Interviewer: An arginine on one of the target's helices has binder side chains gathered around it. The target is a Streptomyces nucleotidyltransferase, and the binder is an 82-residue minibinder.

Target sequence: MTDQITYQFEDFLQRITLSDTEKLNALKQGQCLARRIEQRSEVRECLITGSMVRSTAIRKFSDVDIVAVMEPGDQLAHSEPAALVSAIARILREMEPDVQVSENAVRVTLMDGRVVDVLASVHLGINAEGDEEYRIPTARQEGWEIYAPEAQNRRIREATQLLGEDFKRLIRLCKWWSKTHRQPISSHEIELAAYETFPRKIPELSRAVVEFSDSLRRQIEGSSPAQAELLNFNRLAREAYDKQTLGDIQKSSELWGRIFGDEFTAVIT

Starting binder: SLAEVRRIVRDNRDEVIAELLKVDAEDESLRRAIERLKANGAEIDLDDIMTVAMLVIAGAGNGENPPSIQRFLAFLRRKAAQ

Designer: That is the target's Arg157, on a mostly helical site rich in charged residues. Every structure and outcome here is a prediction from a modelled interface, and none is measured.

Interviewer: What does S29L do in the binder's third helix?

Designer: It ranks about level with the start. Ser29 touches the target's Ile48 and hydrogen-bonds to its backbone. Leucine trades that bond for wider packing, adding the target's Gln31, Ala34, Cys46 and Leu47. The effects may cancel, and serine stays.

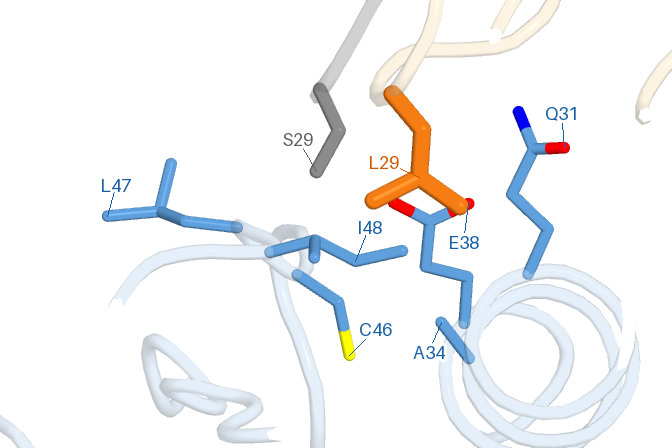
S29L is shown near target Gln31, Leu47 and Ile48, with the old side chain gray, the new one orange and target residues blue. Throughout, dashed lines are the polar contacts of just the one model drawn; only those that persist from model to model count as bonds in the text.

Interviewer: And T51E, in the fourth helix?

Designer: The modelled interface deteriorates sharply. Thr51 rests against the target's Lys23 and hydrogen-bonds to it. Glutamate might seem a natural partner for lysine, but this variant cannot be placed reliably on the target. Perhaps the longer, charged side chain does not fit. Threonine stays.

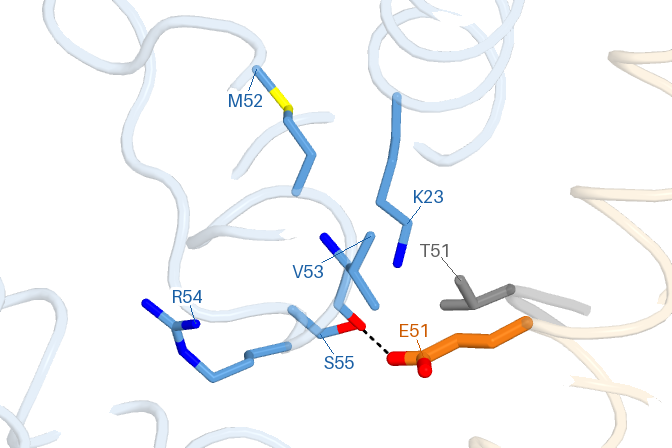
T51E is shown with target Lys23, Val53 and Ser55.

Interviewer: What about L55M, a turn further along?

Designer: It ranks higher and becomes the best design so far. Leu55 packs against the target's Leu27 and Gln31, and its backbone hydrogen-bonds to Gln31. Methionine retains only the bond in this model, while the binder's Met54 loses contact with target Leu24. The contacts don't explain the gain.

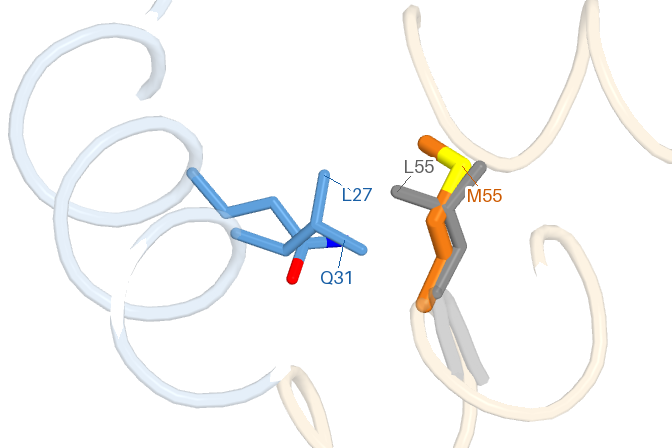
L55M appears beside target Leu27 and Gln31.

Interviewer: How does I44Y fare, in the loop before that helix?

Designer: This variant is expected to be a much stronger binder, and it carries forward. Isoleucine only grazes the target's Arg157 and Gln161, whereas tyrosine lies against Arg157. An aromatic ring offers arginine a broad, flat surface, which plausibly outweighs losses elsewhere, including the hydrogen bond from binder Ser29.

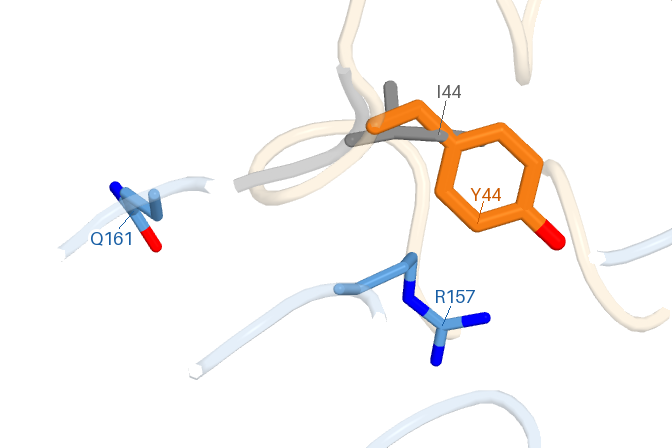
I44Y is drawn with target Arg157 and Gln161.

Interviewer: What happens with G59A+G61E, in the fourth helix?

Designer: The modelled interface improves, and both replacements are kept. Gly59 hardly meets the target's Gln31, but Ala59 hydrogen-bonds to it through its backbone. Gly61 has no steady partner, while Glu61 packs against target Lys28 and forms a salt bridge. Binder Asn62 also gains a bond to that lysine's backbone. Replacing glycines may steady the helix too, but neither replacement can be credited alone.

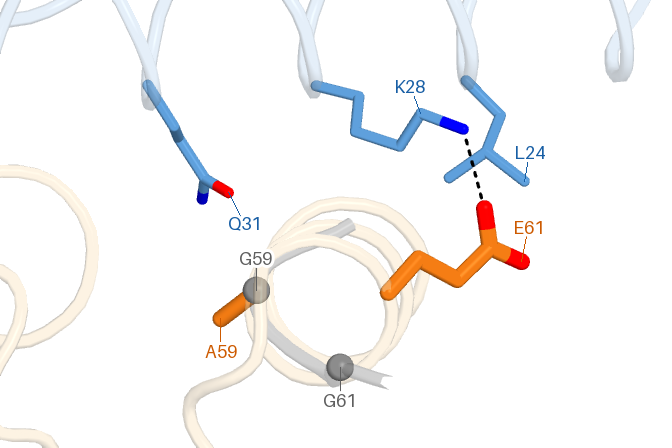
G59A+G61E is shown with target Leu24, Lys28 and Gln31.

Interviewer: Suppose that glutamate is shortened, with E61D?

Designer: The ranking hardly moves, so Glu61 stays. Aspartate still touches the target's Lys28 but loses the salt bridge, which suggests the bridge is not essential.

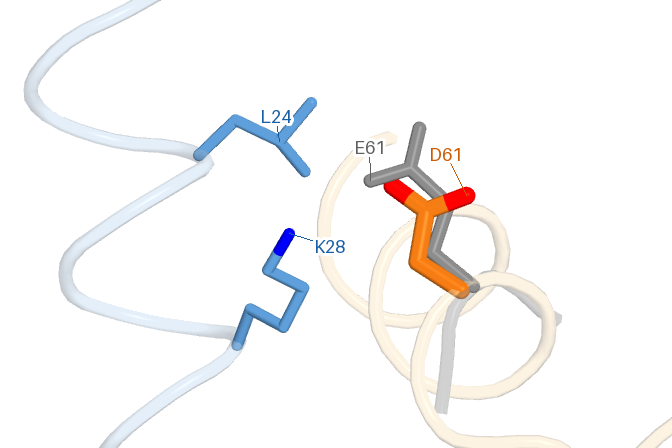
E61D appears with target Leu24 and Lys28.

Interviewer: What about S29V+I57L, across the third and fourth helices?

Designer: It ranks alongside the best design so far and is not kept. Valine extends serine's contact with target Ile48 to Gln31, Cys46 and Leu47, while leucine loses most of isoleucine's packing against target Leu24. The replacements could offset each other, or both could matter little.

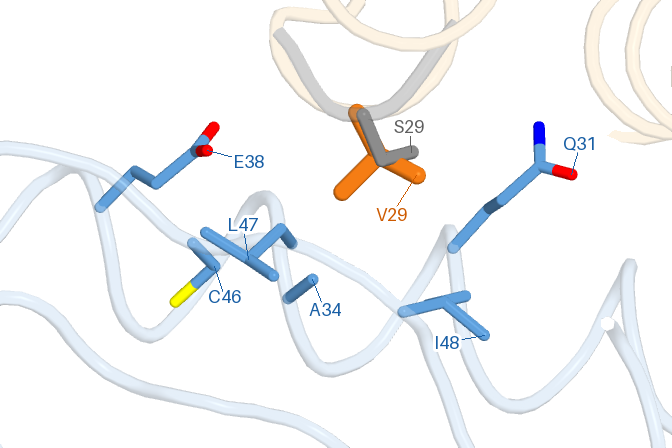
S29V is drawn with target Gln31, Cys46, Leu47 and Ile48.

Interviewer: And D48F, early in the fourth helix?

Designer: That is expected to be a weaker binder. Asp48 lies against the target's Arg157, whereas phenylalanine leaves it and only brushes target Val53. A small acidic side chain probably suits the arginine's surroundings better, and aspartate stays.

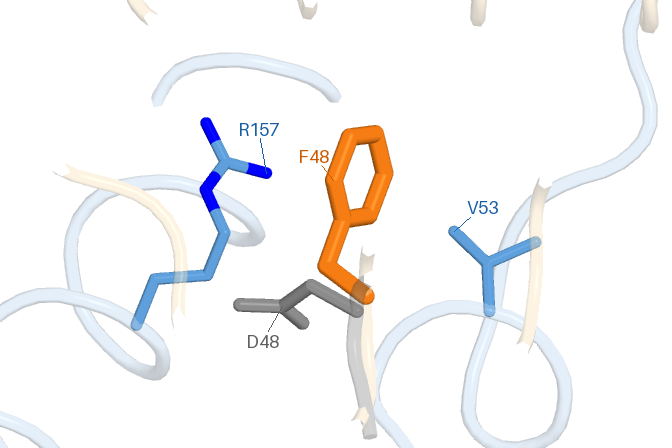
D48F is shown with target Val53 and Arg157.

Interviewer: What does R32Y do in the third helix?

Designer: The modelled interface holds steady, so Arg32 remains. Arginine forms salt bridges with the target's Glu45 and Glu132. Tyrosine gives those up, keeps the packing against target Leu47 and hydrogen-bonds to target Glu150, which loses its bridge to binder Arg36. It looks like an even trade.

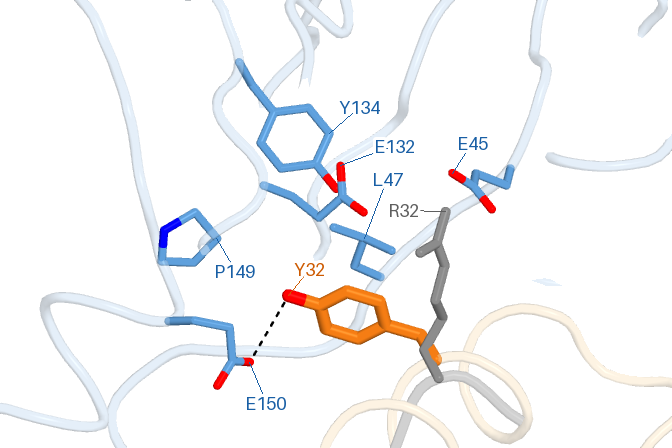
R32Y appears among target Glu45, Leu47, Glu132 and Glu150.

Interviewer: How about E28L, in the same helix?

Designer: It ranks about the same and is set aside. Glu28 touches the target's Glu38 and sits near the like charge of target Glu45. Leucine packs against both without a charge, so any repulsion there seems to cost little.

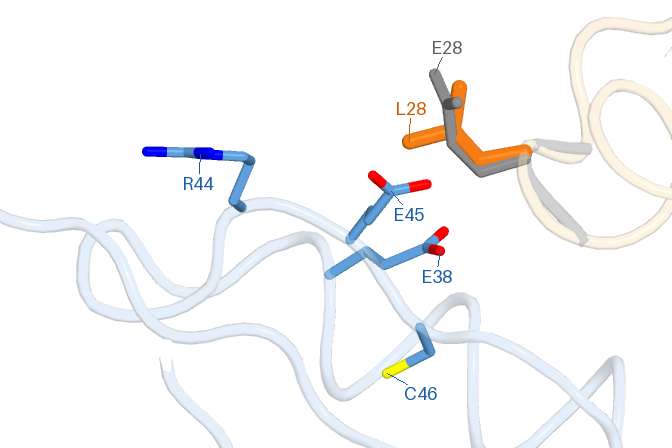
E28L is drawn with target Glu38 and Glu45.

Interviewer: Back in the loop, what comes of Y44W?

Designer: Predicted binding is essentially unchanged, and tyrosine stays. Tryptophan lies against the target's Arg157 as tyrosine does, so either ring seems to supply enough surface.

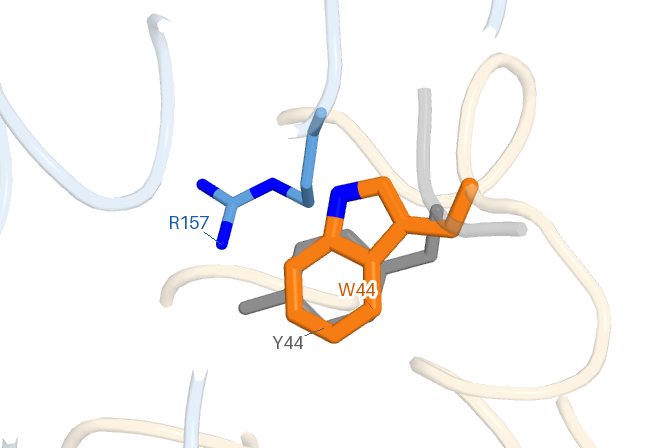
Y44W is shown beside target Arg157.

Interviewer: And A58T, in the fourth helix?

Designer: The modelled interface deteriorates. Ala58 nestles against the target's Leu27 and Lys28. Threonine keeps the lysine contact, exchanges Leu27 for Leu24 and hydrogen-bonds to target Gln31. Despite that bond, its branched side chain may fit less well or strain the helix. Alanine is retained.

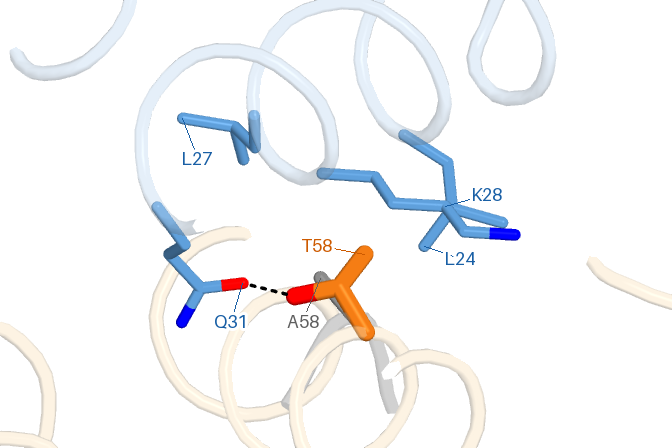
A58T appears with target Leu24, Leu27, Lys28 and Gln31.

Interviewer: What does a charge reversal, E28R, do?

Designer: The variant ranks level with the best design so far, so Glu28 stays. Arginine removes the like-charge pairing, packs against the target's Glu38 and Glu45, and hydrogen-bonds to the backbone of target Arg44. Acidic, hydrophobic and basic side chains thus fare alike here.

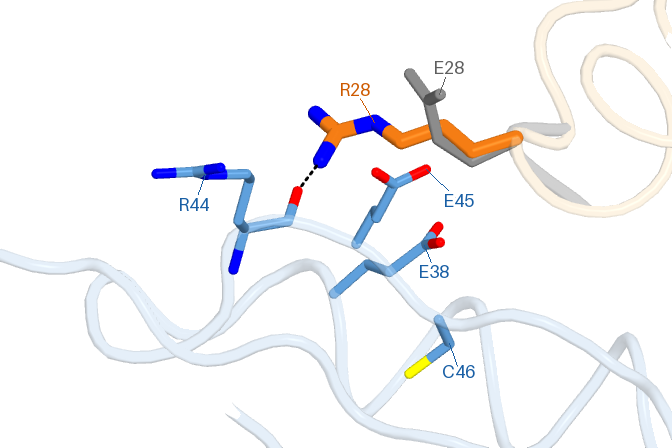
E28R is drawn with target Glu38, Arg44 and Glu45.

Interviewer: What about D27L+I57L, pairing the loop before the third helix with the fourth helix?

Designer: Expected binding stays much the same, and neither is adopted. The binder's Asp27 only skims the target's Gln31 and Arg35, while leucine there packs against both. Binder Glu64 gains a salt bridge to Arg35, but position 57 again loses most of its contact with target Leu24.

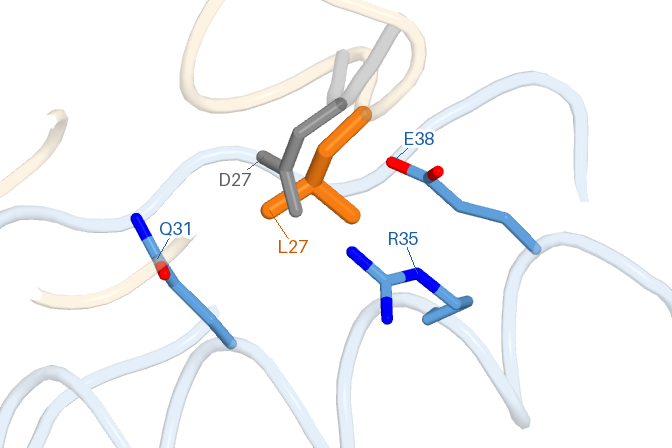
D27L is shown with target Gln31, Arg35 and Glu38.

Interviewer: And D27H on its own?

Designer: The modelled interface neither improves nor deteriorates appreciably. Histidine rests against the target's Arg35, which aspartate scarcely reaches, but that contact apparently adds little. Asp27 remains.

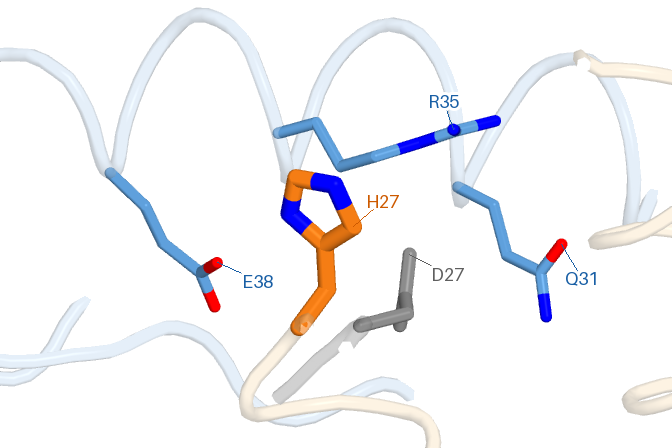
D27H appears near target Gln31, Arg35 and Glu38.

Interviewer: How does S29M fare in the third helix?

Designer: It ranks about level, leaving serine in place. Methionine reaches beyond the target's Ile48 to Gln31, Ala34, Cys46 and Leu47. As with leucine and valine, wider packing here brings no clear predicted benefit.

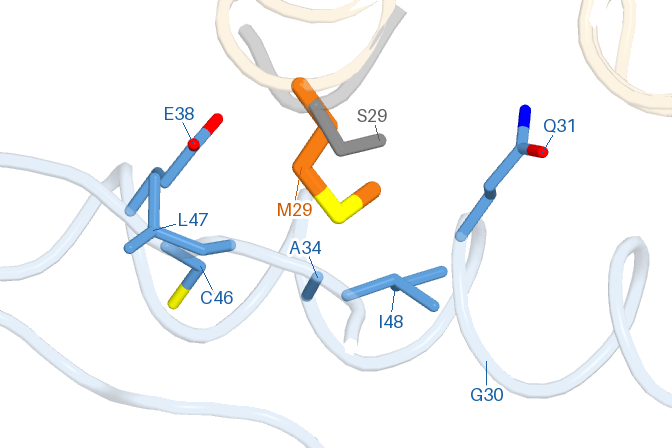
S29M is drawn with target Gln31, Ala34, Cys46, Leu47 and Ile48.

Interviewer: Which design is best overall?

Designer: The one carrying I44Y+L55M+G59A+G61E. It ranks far higher than the start, and its interface is predicted with confidence.

Its sequence: SLAEVRRIVRDNRDEVIAELLKVDAEDESLRRAIERLKANGAEYDLDDIMTVAMMVIAAAENGENPPSIQRFLAFLRRKAAQ

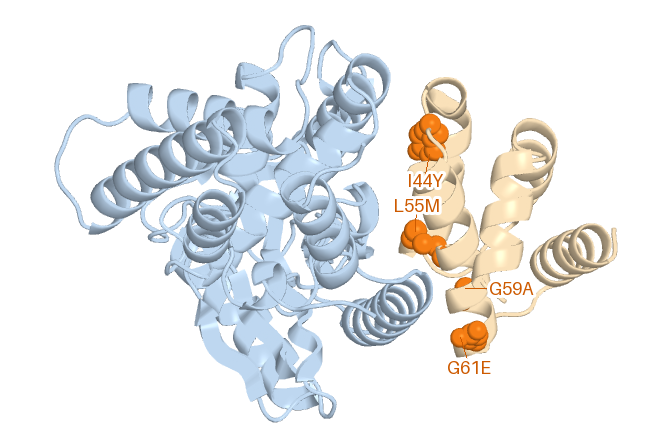
The whole complex shows the target in pale blue and the binder in pale orange, with the I44Y+L55M+G59A+G61E side chains as orange spheres.

Interviewer: So what does this target want from a binder?

Designer: Around the target's Arg157, the predictions favor an aromatic ring at binder position 44, either tyrosine or tryptophan, and a small acid at 48. Along the target helix from Lys23 to Gln31, they favor a compact hydrogen-bonding threonine at binder position 51, methionine at 55 and a small alanine at 58. Alanine at 59 together with an acid at 61 is preferred to the pair of glycines.

Binder positions 27, 28, 29 and 32 tolerate the replacements tried, but new contacts there do not raise the ranking. The predictions argue against glutamate at 51 above all, and also against a bulky phenylalanine at 48 or a branched threonine at 58.